# Designing a nanobody against a DUF6508 protein

The target is a DUF6508 domain-containing protein from Neobacillus.

Target sequence: MNYKKQIDYIPYFANDKTEFCKWISGYPNYDDRLGDFINSIYETDLLKKDYLDDINGKITDKDIIKAIPTSNFELLKSILTYYVRQERFCDGIWAMAAKEKVFLKILYRLREIVGQ

Starting nanobody, numbered sequentially rather than by an antibody scheme: QVQLQESGGGLVQAGGSLTLSCAVSGLTRPAYGMGWFRQAPGKEREFVAAITKLEGYTYYTDSVKGRFTISRDNAKNTVFLQMNSLKPEDTAVYYCAASTQVGGSPRAVILAMSYWGQGTQVTVSS

Here is the predicted structure of the unmutated complex.
């Protein structure tokens, strides 16, 4: 599987001036490119159905984020899946993951694993 | 330029069934959310059902759960509402809605609907 389309989002997530989200009437109105990034992940094998099995021992977001730089490929997929799917249960997770550089860290690690 | 074209409305006896269909054309981005709303005479428009593109999640207002089924054909950008066990209280104009906003939660999906059809009348006689 080729992940160049996703890895090419690194400059987008690295840009400190990007407005990832506007809050309208209490719901997040995401930047179109962030939505396209999320959609592009569904076109890959990066989403892991049993992702919670890999994460259950990591209770906080801080624990999950700390694991990213040294995660193997299966754990990285579970971490990505967690942030992609958590939006269903909590509005704004994608904006937080973008702003706090979580998606950026995931993409950096993905690039390391697959050799860019 | 964006057009939502509903079809399948009509008059039906209580207990009967109808299938509503809505084709969406002219969008330059994916229809990440599609759904149905309805408005009875003298009432505000209310949410009925929604479906997402990315996970295929479905959401229903309580009064239609178990009776209505929403589905979509992503290749045709078309959303369907199968309405079974119809009651006179289901009488309303039904509106197709769509959003190009990617959203995750039921509330965000419903609130992001920004493209609307002209509506199709469903009348359920007792």
């Amino acid at each position: 599987m080729n992940y160049k389309k996703q890895i090419d989002y690194i400059p987008y997530f690295a840009n400190d001036k990007t407005e990832f989200c506007k809050w309208i009437s209490g719901y997040p109105n995401y930047d179109d490119r962030l939505g396209d990034f999320i959609n592009s992940i569904y076109e890959t094998d990066l989403l892991k159905k049993d992702y919670l099995d890999d994460i259950n021992g990591k209770i906080t977001d801080k624990d999950i984020i700390k694991a990213i730089p040294t995660s193997n490929f299966e754990l990285l997929k579970s971490i990505l899946t967690y942030y992609v799917r958590q939006e269903r249960f909590c509005d704004g997770i994608w904006a937080m993951a973008a702003k706090e550089k979580v998606f950026l860290k995931i993409l950096y690690r993905l690039r390391e694993i697959v050799g860019q | 330029q964006v057009q939502l074209q509903e079809s399948g409305g009509g008059l039906v006896q209580a207990g009967g069934s109808l299938t509503l269909s809505c084709a969406v054309s002219g969008l330059t981005r994916p229809a990440y959310g599609m759904g149905w709303f309805r408005q009875a005479p003298g009432k505000e428009r209310e949410f009925v059902a929604a479906i997402t593109k990315l996970e295929g999640y479905t959401y229903y207002t309580d009064s239609v759960k178990g009776r209505f089924t929403i589905s979509r054909d992503n290749a045709k950008n078309t959303v369907f509402l199968q309405m079974n066990s119809l009651k006179p209280e289901d009488t309303a104009v039904y509106y197709c809605a769509a959003s190009t906003q990617v959203g995750g939660s039921p509330r965000a999906v419903i609130l992001a609907m920004s493209y609307w059809g002209q509506g199709t009348q469903v009348t359920v006689s007792s």

All structures and outcomes described here are computed predictions, plausible but untested by experiment.

## The CDR3 loop

What happens with lysine in place of Ser105 and aspartate in place of Pro106, both in the binder's CDR3 loop?

Result: The design ranks worse, and the starting nanobody remains the running best. Ser105 donates a hydrogen bond to the target's Asp91, whereas lysine lies against target residues Arg88, Cys90 and Asp91 without forming a salt bridge. Pro106 grazes the target's Arg88, and aspartate finds no lasting partner. Elsewhere, the binder's Val102 gains contact with the target's Tyr30, but its Arg107 loses hydrogen bonds to the target backbone at Ser25 and Gly26. The lost bonds may outweigh the added packing, though neither edit can be blamed alone.

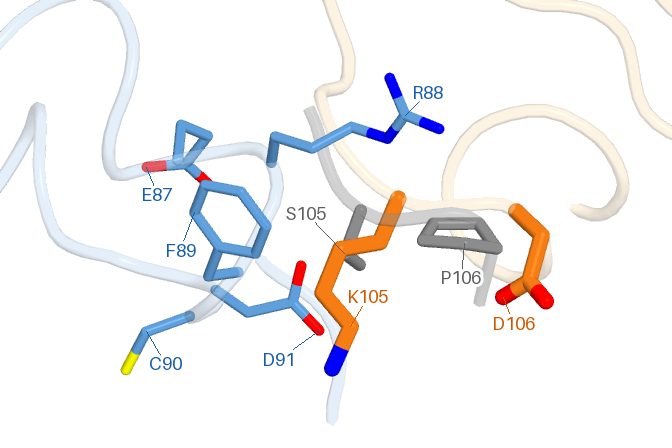
Lysine in place of Ser105 and aspartate in place of Pro106, with old side chains in gray, new ones in orange and target residues Glu87 to Asp91 in blue. Each close-up shows one of several predicted models, with close polar atoms joined by dashes; some don't hold up in repeat predictions, and the text doesn't count them.

Further along CDR3, how does serine in place of Ala108 fare?

Result: The ranking is about the same, and the edit is not kept. Alanine only brushes the target's Tyr27, Pro28 and Asp91. Serine rests more fully against Tyr27, and the binder's Val102 again reaches the target's Tyr30. The added hydroxyl makes no hydrogen bond to the target, which may be why so little changes.

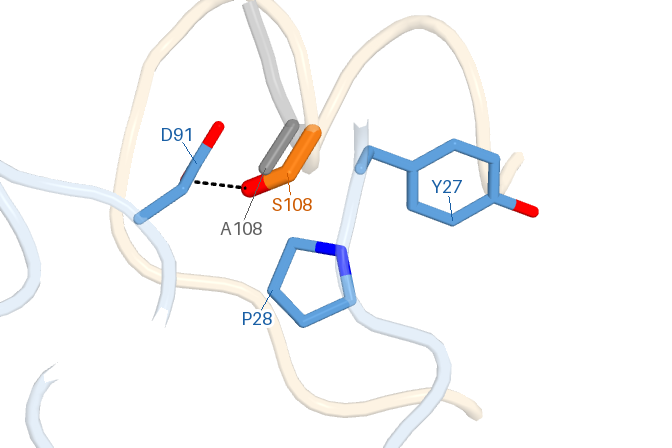
Serine in place of Ala108, with the target's Tyr27, Pro28 and Asp91.

What does proline in place of Val102 do in the same loop?

Result: This edit is predicted to strengthen binding, and the design becomes the running best. Valine touches the target's Gly35 and Trp94, while proline keeps only the tryptophan, so the contacts do not explain the gain. One possibility is that proline's ring, which restricts the backbone, holds the loop in a suitable shape while still offering a nonpolar surface to Trp94.

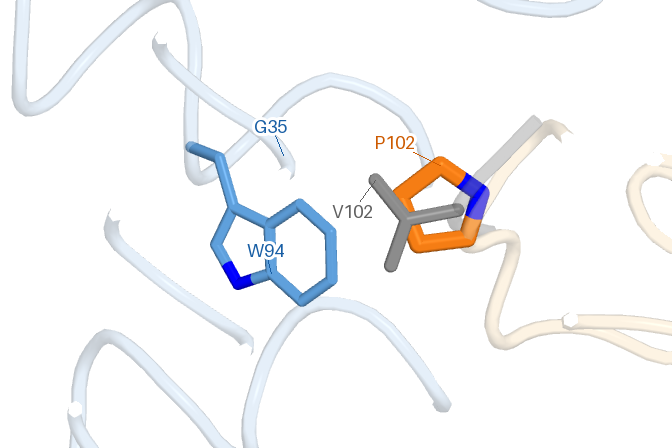
Proline in place of Val102, with the target's Gly35 and Trp94.

## CDR2 and its neighbouring loops

What follows from tyrosine in place of Glu55 in CDR2, together with leucine in place of Arg107 in CDR3?

Result: The pair ranks far worse and is dropped. In the running best, Glu55 forms a salt bridge with the target's Arg85 and sits against the target's Tyr42, to which it also hydrogen-bonds. The binder's Arg107 bonds to the target backbone at Gly26. The edited nanobody cannot be placed reliably on the target, so its contacts are unknown. Tyrosine lacks the charge for the salt bridge and leucine's side chain cannot hydrogen-bond, so either edit could contribute.

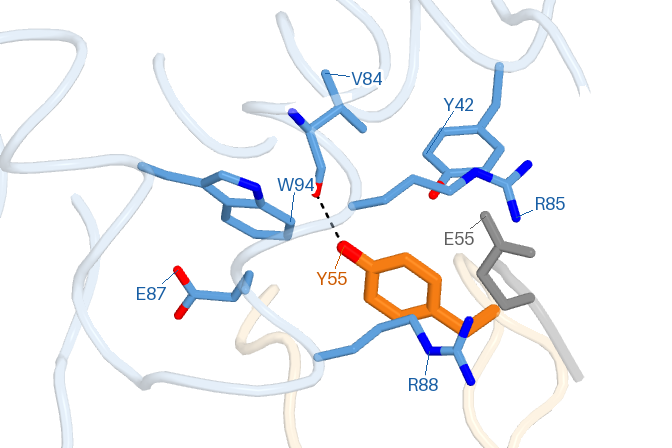
Tyrosine in place of Glu55, with target residues including Tyr42, Arg85 and Arg88.

How does the binder respond to aspartate in place of Glu55 and valine in place of Pro102?

Result: It is predicted to bind more weakly, so the running best stands. Aspartate keeps glutamate's interactions with the target's Tyr42 and Arg85, and valine touches the target's Tyr30, Gly35 and Trp94. The binder's Tyr32 and Lys53 gain hydrogen bonds to the target's Asp36 and Asn39, respectively. Meanwhile, its Gln101 loses a hydrogen bond to the target's Asn29, and its Ala112 leaves the target's Tyr27. Since valine has already ranked below proline here, undoing that edit is the likelier cause.

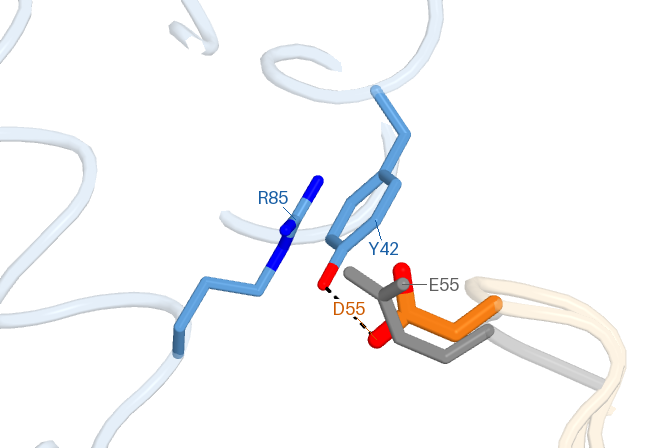
Aspartate in place of Glu55, with the target's Tyr42 and Arg85.

Over in CDR1, what is the effect of arginine in place of Tyr32?

Result: Predicted binding is far weaker, and tyrosine stays. Its ring lies against Asn39 on a target helix. Arginine instead touches Gly35 and forms a salt bridge with Asp36 on that helix, while the binder's Arg29 loses its hydrogen bond to the backbone of the target's Asp32. Arg29 already pairs with Asp36, so another positive charge may add too little to repay the loss of the ring.

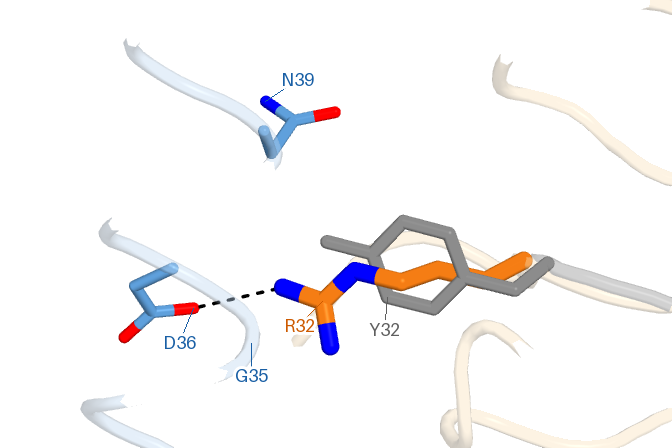
Arginine in place of Tyr32, with the target's Gly35, Asp36 and Asn39.

What about aspartate in place of Glu55 on its own?

Result: The design ranks about level with the running best, which keeps glutamate. The shorter side chain preserves the hydrogen bond and packing with the target's Tyr42 and the salt bridge with its Arg85. The carboxylate seems to matter more than the length of the chain that carries it. This step also points to valine as the source of the loss when the two edits come together.

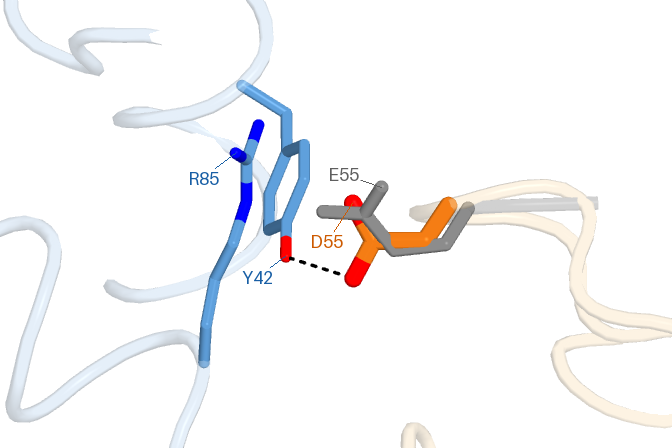
Aspartate in place of Glu55, shown beside target residues Tyr42 and Arg85.

## Contacts made by CDR3 and CDR1

Suppose CDR3 takes threonine in place of Pro102 and asparagine in place of Gly104. How does it rank?

Result: It ranks far worse, and neither edit is carried forward. Threonine keeps proline's contact with the target's Trp94 and adds Gly35, much as valine does. Gly104 only skims the target's Glu87 and Arg88, whereas asparagine leans on Arg88. These contacts do not account for so large a fall. Losing proline's rigidity or partly burying polar groups without partners could be costly, but this step cannot separate the edits.

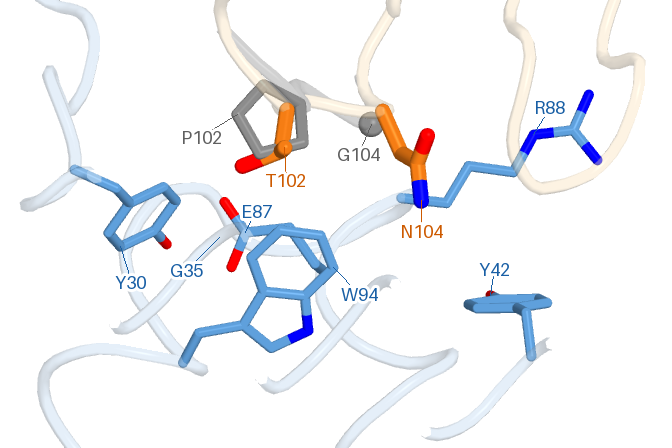
Threonine in place of Pro102 and asparagine in place of Gly104, with target residues including Gly35, Arg88 and Trp94.

What does aspartate in place of Arg29 do in CDR1?

Result: The edit is predicted to weaken binding greatly and is discarded. Arg29 forms salt bridges with the target's Asp32 and Asp36, and it also lies along Asp32 and bonds to its backbone. Aspartate holds no stable contact with the target, and a new hydrogen bond from the binder's Lys53 to the target's Asn39 does not compensate. Reversing the charge beside this acidic patch probably turns attraction into repulsion.

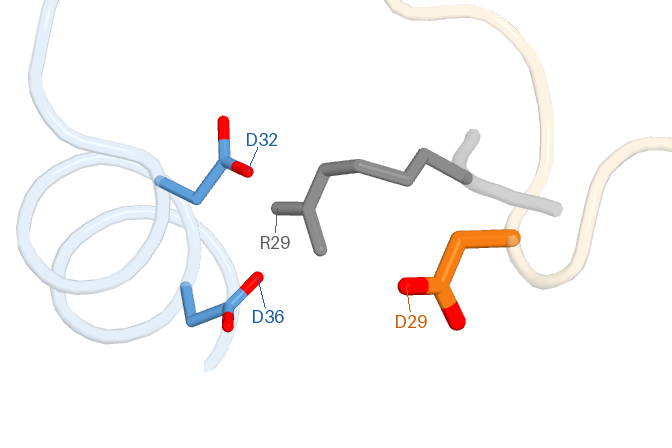
Aspartate in place of Arg29, with the target's Asp32 and Asp36.

Back in CDR3, how does valine in place of Ala112 compare?

Result: The design ranks worse, so alanine remains. Both side chains rest against Tyr27 on a target strand, and the bond between the binder's Lys53 and the target's Asn39 appears again. The contacts show no clear cause, though the branched valine may fit less comfortably against the ring than a single methyl group.

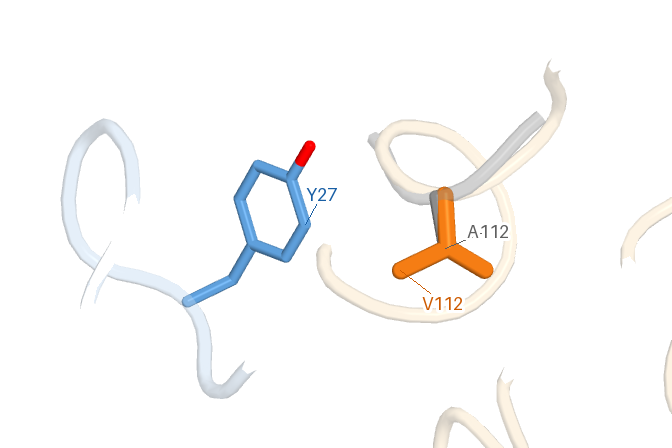
Valine in place of Ala112, with the target's Tyr27.

What comes of leucine in place of Tyr32 in CDR1?

Result: Binding is predicted to weaken, and the running best is unchanged. Leucine makes only glancing contact with the target's Asn39, where tyrosine sits firmly, and the binder's Arg29 loses its bond to the backbone of the target's Asp32. The binder gains a hydrogen bond from Lys53 to the target's Asn39 and contact from Pro102 to the target's Tyr30, but these are not enough. Both replacements for Tyr32 disturb Arg29, which suggests that the ring helps position CDR1 as well as covering Asn39.

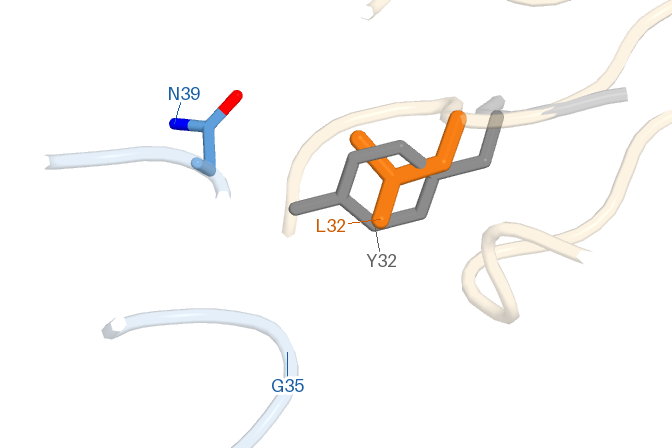
Leucine in place of Tyr32, with the target's Gly35 and Asn39.

## Across the three binding loops

What happens with tyrosine in place of Glu55 in CDR2 and phenylalanine in place of Gln101 in CDR3?

Result: This design ranks far worse and is set aside. Glu55 engages the target's Tyr42 and Arg85, while Gln101 lies against the target's Asn29 and hydrogen-bonds to it and to the backbone of Tyr30. The prediction gives no trustworthy arrangement for the edited complex. The aromatic side chains probably cannot reproduce these polar interactions. Both steps with tyrosine at position 55 end this way, which casts suspicion on it, but neither tests it alone.

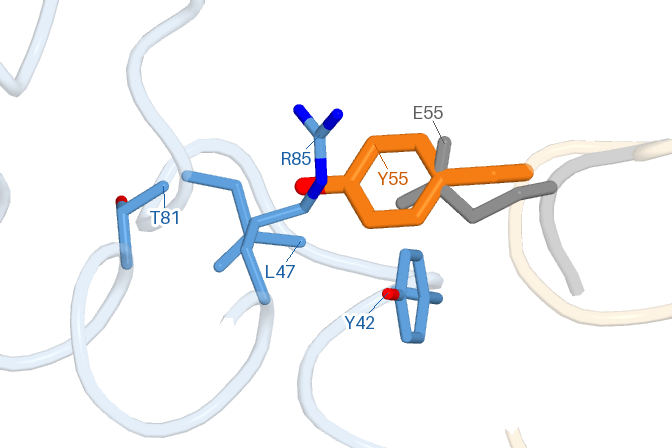
Tyrosine in place of Glu55, with the target's Tyr42, Leu47, Thr81 and Arg85.

How does the design fare with isoleucine in place of Ala31 in CDR1 and glutamate in place of Pro106 in CDR3?

Result: It is predicted to bind more tightly, and both edits enter the running best. Neither position has a lasting contact with the target, before or after. Elsewhere, the binder's Lys53 bonds to the target's Asn39 and its Pro102 reaches the target's Tyr30, but both contacts also occur in designs that rank worse, so they do not explain the gain. An indirect effect on loop shape or charge is possible, and the credit cannot be assigned to either edit.

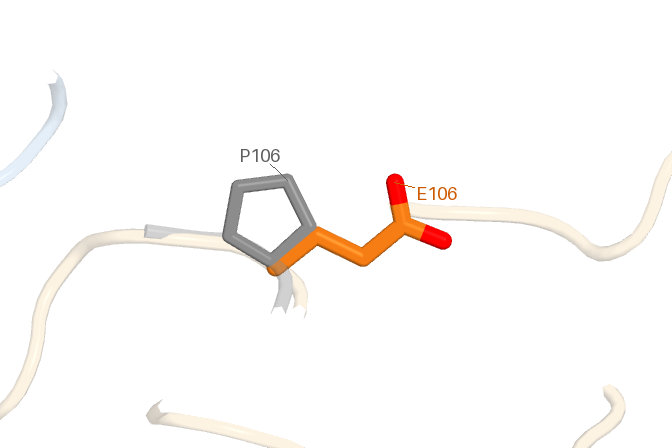
Glutamate in place of Pro106, with no target residue near enough to be drawn.

What is the effect of leucine in place of Gly104 in CDR3?

Result: The design ranks better and becomes the running best. Glycine, having no side chain, scarcely reaches the target's Glu87 and Arg88. Leucine settles against both and against the target's Trp94. It probably fills space between the tryptophan ring and the hydrocarbon stems of the two charged residues. That would suit a nonpolar side chain better than the asparagine tried earlier, although that step also changes position 102.

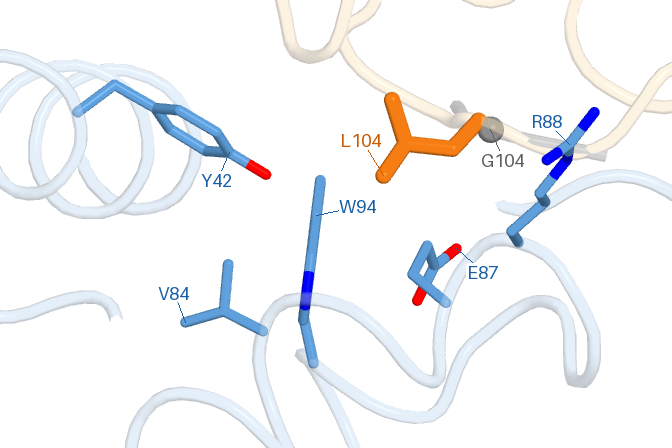
Leucine in place of Gly104, with target residues including Glu87, Arg88 and Trp94.

On this background, what does aspartate in place of Glu55 do in CDR2?

Result: Predicted binding is essentially unchanged, and glutamate is retained. Aspartate keeps the interactions with the target's Tyr42 and the salt bridge with its Arg85. It no longer lies closely along Arg85, and the binder's Tyr57 loses its hydrogen bond to that residue. Those losses seem tolerable while the charge pairing holds.

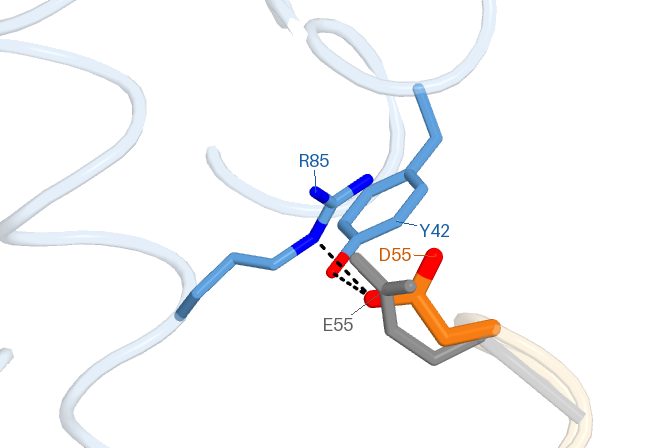
Aspartate in place of Glu55, with Tyr42 and Arg85 of the target.

## The whole interface

The best design overall carries isoleucine in place of Ala31, proline in place of Val102, leucine in place of Gly104 and glutamate in place of Pro106. It ranks far better than the starting nanobody, and its interface is predicted with confidence.

Final sequence: QVQLQESGGGLVQAGGSLTLSCAVSGLTRPIYGMGWFRQAPGKEREFVAAITKLEGYTYYTDSVKGRFTISRDNAKNTVFLQMNSLKPEDTAVYYCAASTQPGLSERAVILAMSYWGQGTQVTVSS

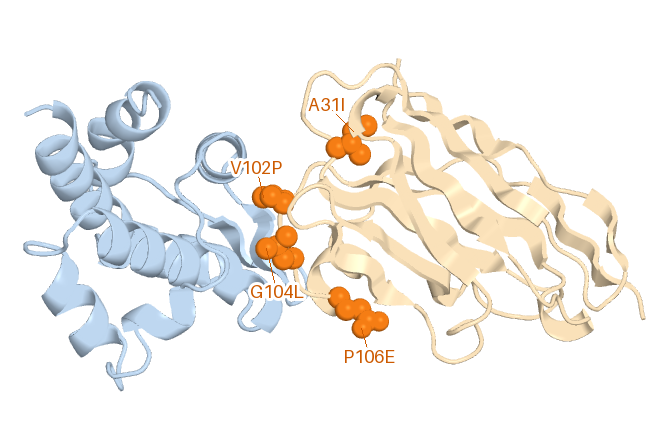
The final complex, with the target in pale blue, the binder in pale orange and side chains that differ from the start as orange spheres.

The predictions favor a binder that matches the target's charged patches: arginine at position 29 for the target's Asp32 and Asp36, and glutamate or aspartate at 55 for its Tyr42 and Arg85. Tyrosine is preferred at 32, against the target's Asn39.

In CDR3, they favor proline at 102 and a nonpolar leucine at 104 around the target's Trp94, with a small alanine at 112 against its Tyr27. The binder's Gln101 and Ser105 supply hydrogen bonds that look worth keeping, though neither is tested alone. Its Ile31 and Glu106 are favored as a pair, for reasons that remain unclear.

The predictions argue against an acid at binder position 29, arginine or leucine at 32 and valine at 112, and less certainly against tyrosine at 55. They also caution against adding contacts for their own sake, since several designs that gain contacts with this target still rank worse.